The surface our binder covered on this HIT family protein ran from a short, greasy helix at the amino terminus, across several loops, to a patch of strands. We measured nothing: the structures were modelled, and each swap's effect was inferred from a computed assessment of the interface.

The target read: MCVFCSIIKGDIPTNLVYEDDVVIAILDISQATKGHTLVIPKKHYVNIYDVEEETLKHMIAVCKKMAILLTDRLNADGCNIVSNNNEAAGQAVGHIHFHVIPRYVGDDYYIRGQVHDYDLKEILAKITK

The starting minibinder read: SRVEFLREARDAFRAGGERSLVQAVSKYIPVVASPKTSEELRRIITDYVRIKLDGMRQGNFIH

Co-folded model of the target and the binder:
């Protein structure tokens, strides 16, 4: 049983922001930014590759609710919604969850990446065949 | 505080491994301290704390 299943079962206290029949939204204990929230389905799916589509649709709808609520109540300047799927993308808990991360001008959260000269025609051909 | 908790948990784990980590976590999370709590639940909680300690080391809390 994973930590999120234990939270949903009521065995571990949490800071609940929202709950319905399908999902919960809780504050992440790290608070990468003020109000950093997790949206977690009550059923155990590992990540995007095994979650049922109707559950996934509901999760993103709740992420929208959280982004609006957090922006209004905490005066955020923006919001990231992040899903990490598998270890290479940073997934550490094997129960699907979306991060809703309020952003503030001047905060210390950041996303990195670089421009690369990958061959777009080659990539597209591999994806669309 | 949460910062104080995570820092203390990190220092305890570095000094004495999982046993010391459990002791440090017990100070801040009553369910870990309770003799009624199963070993499975205690491990689930402390494993999650270890994930957050890795986040502190790497500067990444989005897991």
């Amino acid at each position: 049983m994973c930590v999120f299943c234990s939270i949903i079962k009521g065995d571990i206290p949490t800071n609940l922001v929202y709950e319905d029949d399908v999902v919960i939204a809780i504050l992440d204990i790290s608070q990468a930014t003020k109000g950093h929230t997790l949206v977690i389905p009550k059923k155990h799916y590992v990540n995007i590759y095994d979650v049922e589509e109707e559950t996934l649709k509901h999760m993103i709808a709740v992420c929208k609710k959280m982004a609006i609520l957090l922006t209004d109540r905490l005066n955020a300047d923006g919001c990231n919604i992040v899903s990490n799927n598998n270890e290479a993308a940073g997934q550490a808990v094997g129960h699907i969850h979306f991060h809703v991360i309020p952003r503030y001008v001047g905060d210390d959260y950041y996303i990195r990446g670089q421009v690369h000269d990958y061959d777009l025609k080659e990539i597209l051909a591999k994806i669309t065949k | 505080s949460r910062v104080e908790f995570l820092r203390e948990a990190r220092d305890a784990f570095r000094a004495g491994g999982e046993r010391s980590l459990v002791q440090a976590v017990s100070k801040y999370i009553p369910v870990v301290a309770s003799p009624k709590t199963s070993e499975e639940l205690r491990r689930i909680i402390t494993d999650y704390v270890r994930i957050k300690l890795d986040g502190m080391r790497q500067g990444n809390f989005i897991h």

Its 63 residues formed three helices and a tail. Each candidate was made from, and compared with, the best design so far, which I'll call the template.

## Candidate 1

We first noted that R2Y, E18Q, V31I and H63Q improved predicted affinity. Binder Tyr2 traded arginine's hydrogen bond to the target's Ile29 backbone for one to Ser30, and lay against both residues. Binder Ile31, larger than valine, reached target Pro13. On the binder, Gln18 made no steady contact and Gln63 kept histidine's contacts. No swap could be credited alone, and all four entered the template.

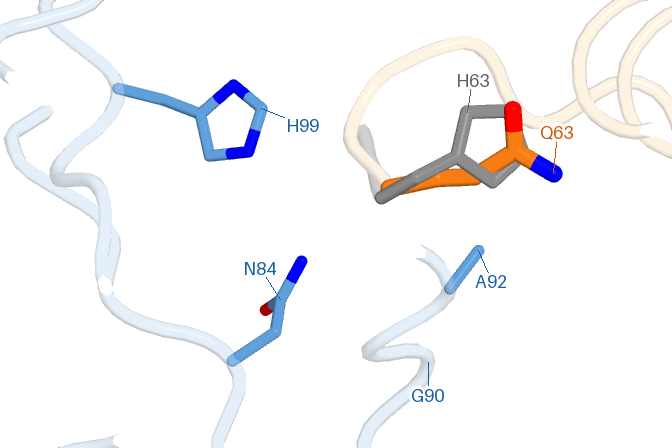
H63Q near target Asn84, Ala92 and His99, with the old side chain gray, the new one orange and target residues blue. Here and below, any dashes link polar atoms that lie close in one sampled model; the discussion ignores those that don't recur across predictions.

## Candidate 2

The predicted effect of Y2M, N60G and I62P on binding was a reduction. The binder lost touch with target Ser30 at positions 2 and 61, although Pro62 kept isoleucine's contacts. Flexible glycine and rigid proline may have changed the tail's preferred shape.

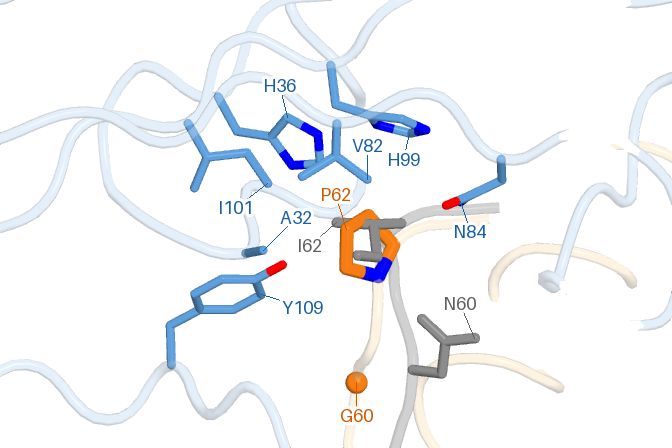
I62P and N60G near target Ala32, Asn84 and Tyr109.

## Candidate 3

With Y2L, F61Y and I62P, modelled binding seemed weaker than the template's. Binder Leu2 and Tyr61 both left target Ser30, and binder Gln63 lost its backbone hydrogen bond to target Ala92, suggesting a less settled tail.

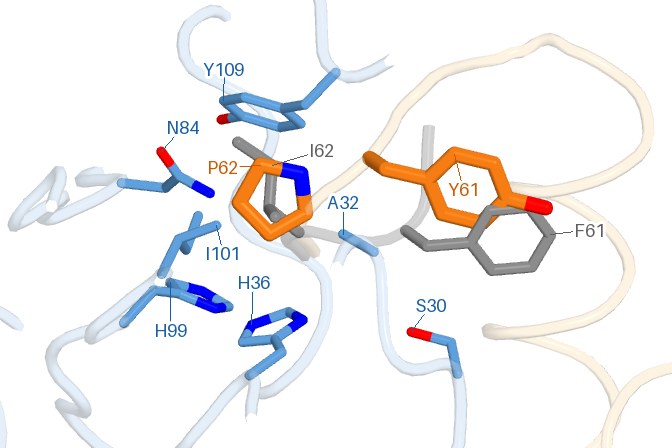
I62P and F61Y near target Ser30, Asn84 and Tyr109.

## Candidate 4

Y48W, I51V and F61L, we noted, greatly weakened predicted affinity. In the binder's third helix, bulky Trp48 exchanged target Val93 for Ile29, while the shorter Val51 only grazed target Ala92. Binder Leu61 kept target Ser30 and added Ala32. A poorer fit along the helix was one plausible cause.

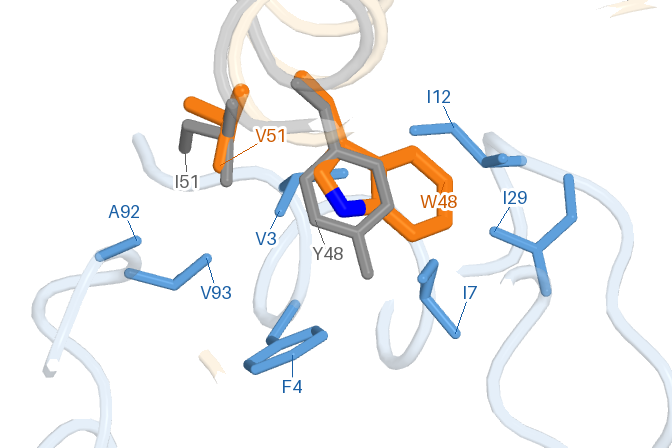
Y48W and I51V near target Val3, Ile29, Ala92 and Val93.

## Candidate 5

The computed effect of L41E, I51V, K52Y and I62Q was a large reduction in binding, and no reliable pose emerged. In the template, Leu41 had touched target Asp11 and Ile12, and binder Lys52 had formed a salt bridge with target Asp28. Placing an acid beside one aspartate and removing the other's partner may both have hurt.

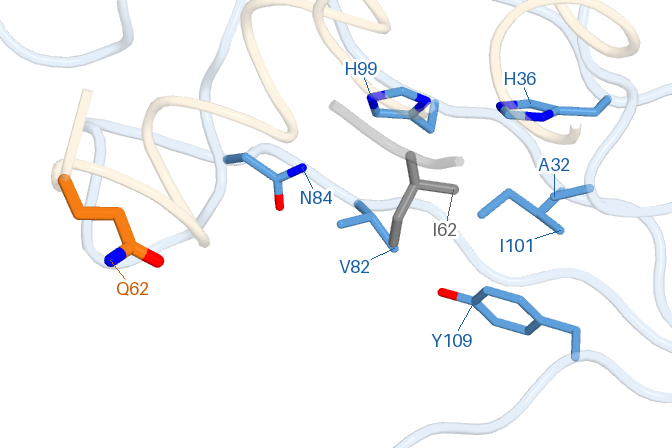
I62Q, laid onto the template's pose, near target Asn84, His99 and Ile101.

## Candidate 6

Predicted binding for I31V, I44V, I45F and Y48R fell far below the template's. The binder's placement was uncertain, leaving its new contacts unknown. Its Tyr48 had rested against target Val3 and Val93, a greasy setting that probably suited charged arginine poorly.

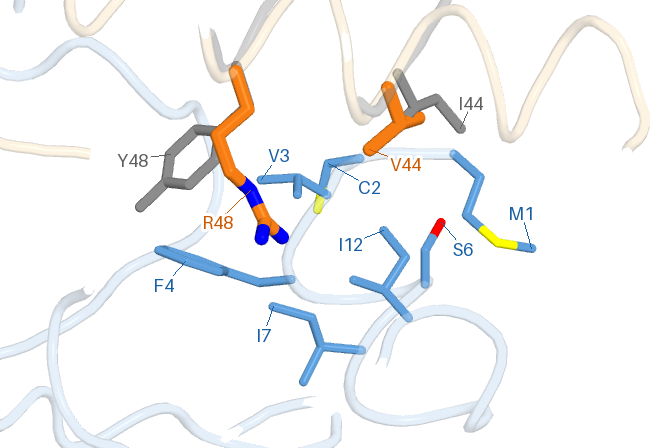
Y48R and I44V, laid onto the template's pose, near target Met1, Val3 and Phe4.

## Candidate 7

As for K52R, F61A and Q63S, they sharply weakened expected affinity. Binder Arg52 preserved the salt bridge to target Asp28. However, binder Ala61 touched target Ala32 instead of Ser30, and binder Ser63 gave up packing against target Ala92 and a backbone bond to His97. The smaller side chains may have left the tail poorly supported.

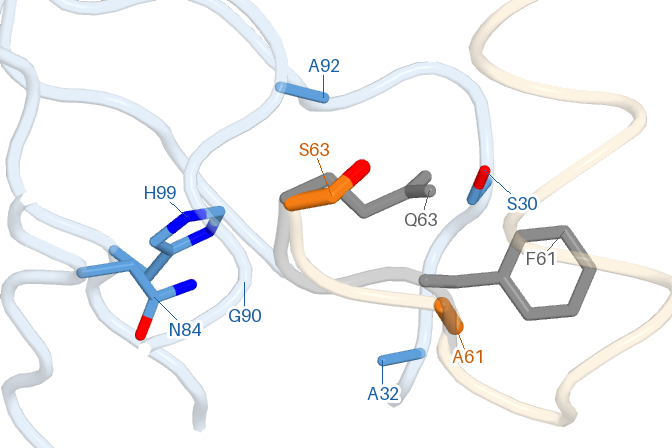
Q63S and F61A near target Ser30, Ala32 and Ala92.

## Candidate 8

The effect of I44V, F61R and I62P was a steep drop in predicted binding. Binder Val44 and Pro62 retained their predecessors' contacts, but Arg61 found no steady partner, whereas phenylalanine had covered target Ser30. Losing that ring plausibly contributed.

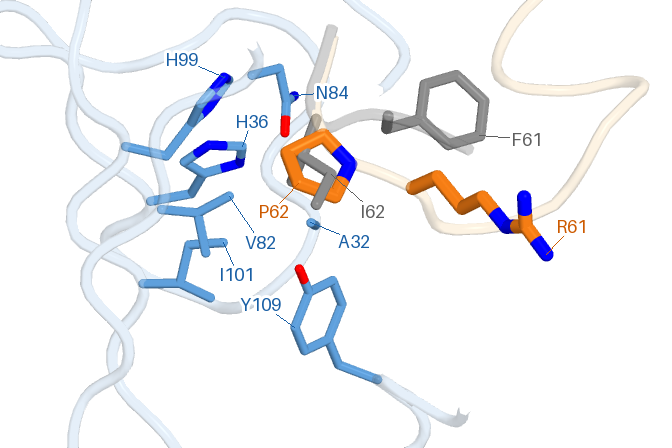
I62P and F61R near target Ala32, His99 and Tyr109.

## Candidate 9

For I51L, F61E and Q63Y, computed binding looked far weaker than the template's. The original residues had touched target Ala92 and Ser30. Without a trustworthy new pose, contacts could not explain the loss.

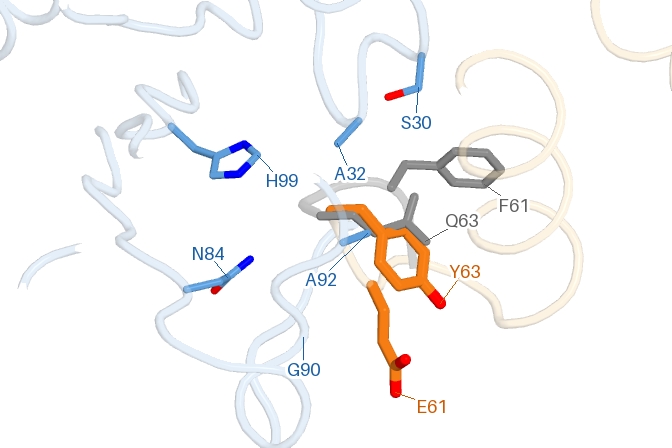
Q63Y and F61E near target Ser30, Asn84 and Ala92.

## Candidate 10

We noted that L41M, I62F and Q63D greatly lowered predicted affinity. Binder Met41 added target Ser6, and binder Asp63 made new hydrogen bonds, including one to target Asn84. But binder Phe62 abandoned target His99, Ile101 and Tyr109 for Ser30 and Ala32. The polar gains apparently could not replace isoleucine's packing.

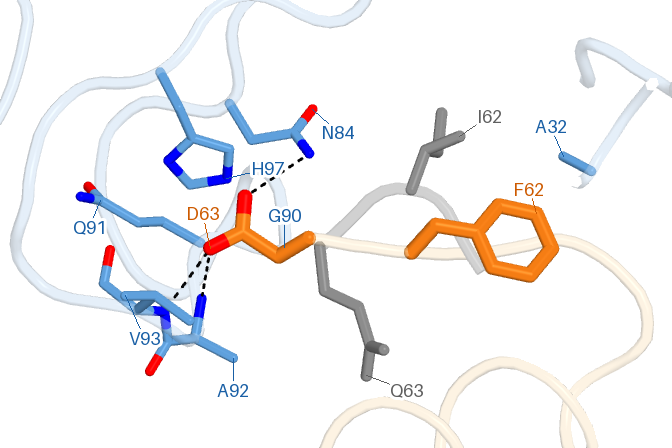
Q63D and I62F near target Ala32, Asn84, Ala92 and His97.

## Candidate 11

The modelled effect of L41Y, I44M, K52Q and I62L was a large loss of binding, with no dependable pose. Neutral glutamine could not reproduce binder Lys52's salt bridge to target Asp28, though the three reshaped hydrophobic side chains may also have mattered.

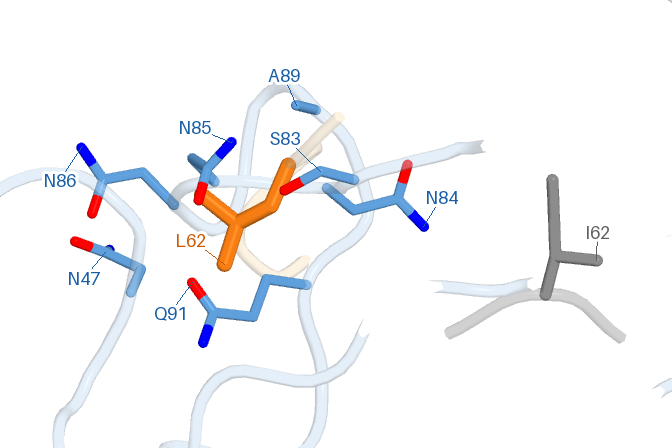
I62L, laid onto the template's pose, near target Ser83, Asn84 and Gln91.

## Candidate 12

With I31Y, K52Q and F61R, expected binding strength was far below the template's, and the binder could not be placed with confidence. The replaced residues had engaged target Pro13, Asp28 and Ser30, respectively. Removing both the salt-bridging lysine and the tail's aromatic ring was a possible explanation.

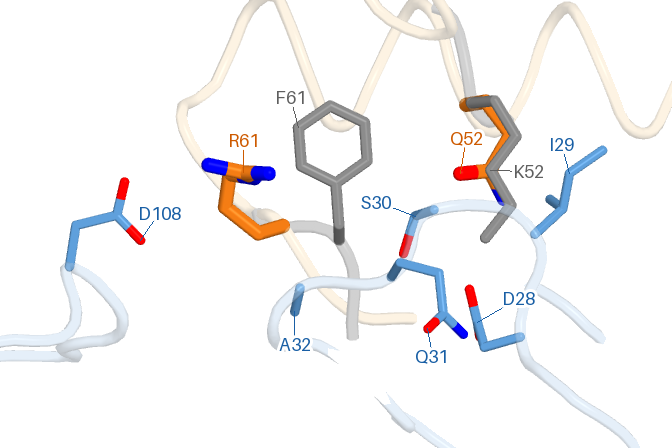
F61R and K52Q near target Asp28, Ser30 and Ala32.

## Candidate 13

As for I31F, E40R and I44V, they weakened predicted affinity. Binder Phe31 still met target Pro13, and binder Arg40, like glutamate, only brushed target Met1. Binder Val44 kept target Val3 but lost Met1, perhaps leaving that greasy end less well covered.

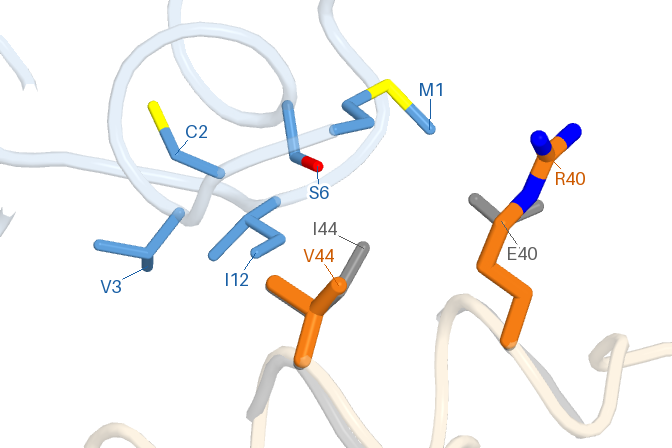
I44V and E40R near target Met1 and Val3.

## Candidate 14

The predicted effect of Y2F, G16A and E40Y on binding was a large improvement. Where glutamate had hardly reached target Met1, binder Tyr40 lay against it and hydrogen-bonded to its backbone, while binder Ile44 let go of it.

In the binder's first helix, Phe2 lost tyrosine's contacts, and Ala16, like glycine, had no steady ones. Its second helix took over: Ser20 bonded to the backbone of target Ile29, and binder Leu21 covered target Ile29 and Ser30. Either region could have supplied the gain, and all three swaps joined the template.

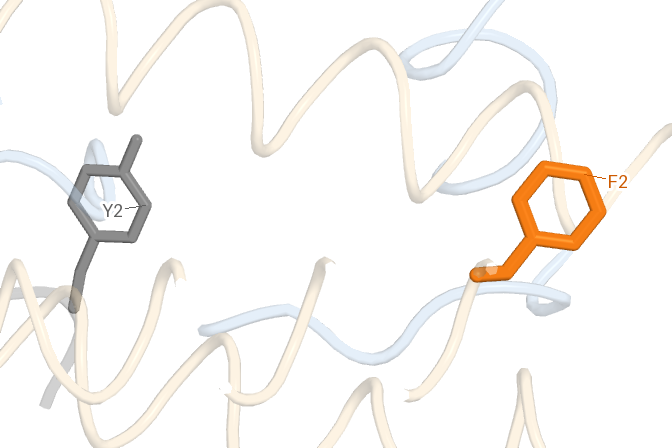
Y2F, with the old binder laid onto the new pose and no target residue close enough to draw.

## Candidate 15

For L21M, I45P and I62T, modelled binding seemed far weaker than the new template's. Binder Met21 and Pro45 kept the old contacts, but Thr62 lost target Ile101. That lost packing may have contributed, as may strain from a proline within the third helix.

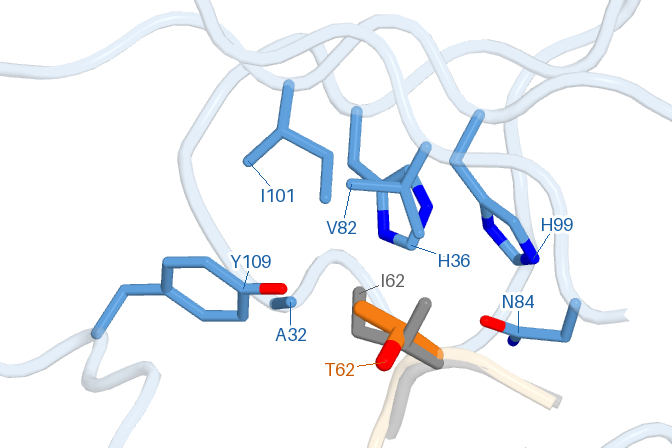
I62T near target His99, Ile101 and Tyr109.

## Candidate 16

L21N, A24S, Y40A and L41N, we noted, lowered computed affinity. Binder Ser24 still touched target Ile29, and the asparagines formed hydrogen bonds. Yet binder Ala40 lost target Met1, and the packing that the two leucines had provided against target Ile29 and Ile12 disappeared. Polar contacts seemed an inadequate substitute.

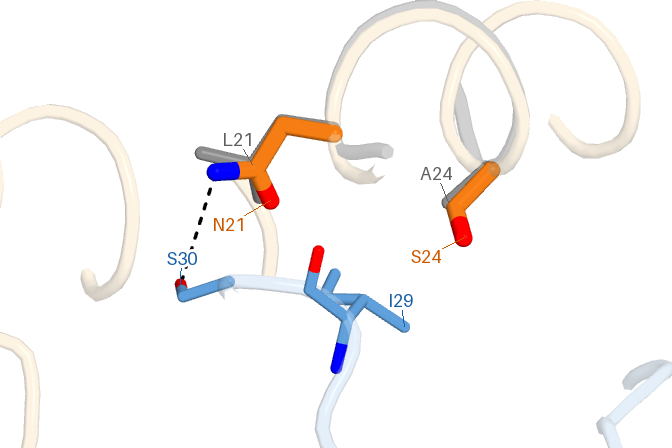
L21N and A24S beside target Ile29 and Ser30.

## What the target asked of a binder

The best design overall was candidate 14, predicted to bind far better than the start, with a confidently modelled interface. Its net swaps were R2F, G16A, E18Q, V31I, E40Y and H63Q.

Its sequence read: SFVEFLREARDAFRAAGQRSLVQAVSKYIPIVASPKTSEYLRRIITDYVRIKLDGMRQGNFIQ

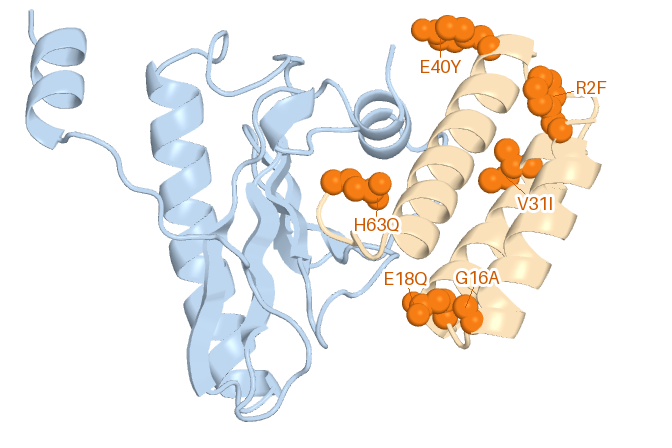
The final complex, with the target pale blue, the binder pale orange and side chains differing from the start as orange spheres.

The predictions favored a largely hydrophobic face on the binder's third helix. Tyr40 covered target Met1, while aliphatic residues at binder positions 41, 44, 45 and 51 met target Val3, Ile12 and Ala92. Binder Tyr48 sat among target Val3, Phe4, Ile29 and Val93, and a positive charge at binder position 52 paired with target Asp28.

On the binder's second helix, Ser20, Leu21 and Ala24 held target Ile29, while binder Lys27, Tyr28 and Ile31 gathered around target Pro13. In the tail, the predictions favored phenylalanine at 61, isoleucine at 62 against target His99, Ile101 and Tyr109, and a residue such as glutamine at 63 that preserved backbone bonds to target Ala92 and His97.

They disfavored candidates that put charges or small polar groups on the hydrophobic face, removed the salt bridge, introduced proline or replaced binder Phe61 or Ile62. Because swaps always came in groups, each of these preferences remained an inference.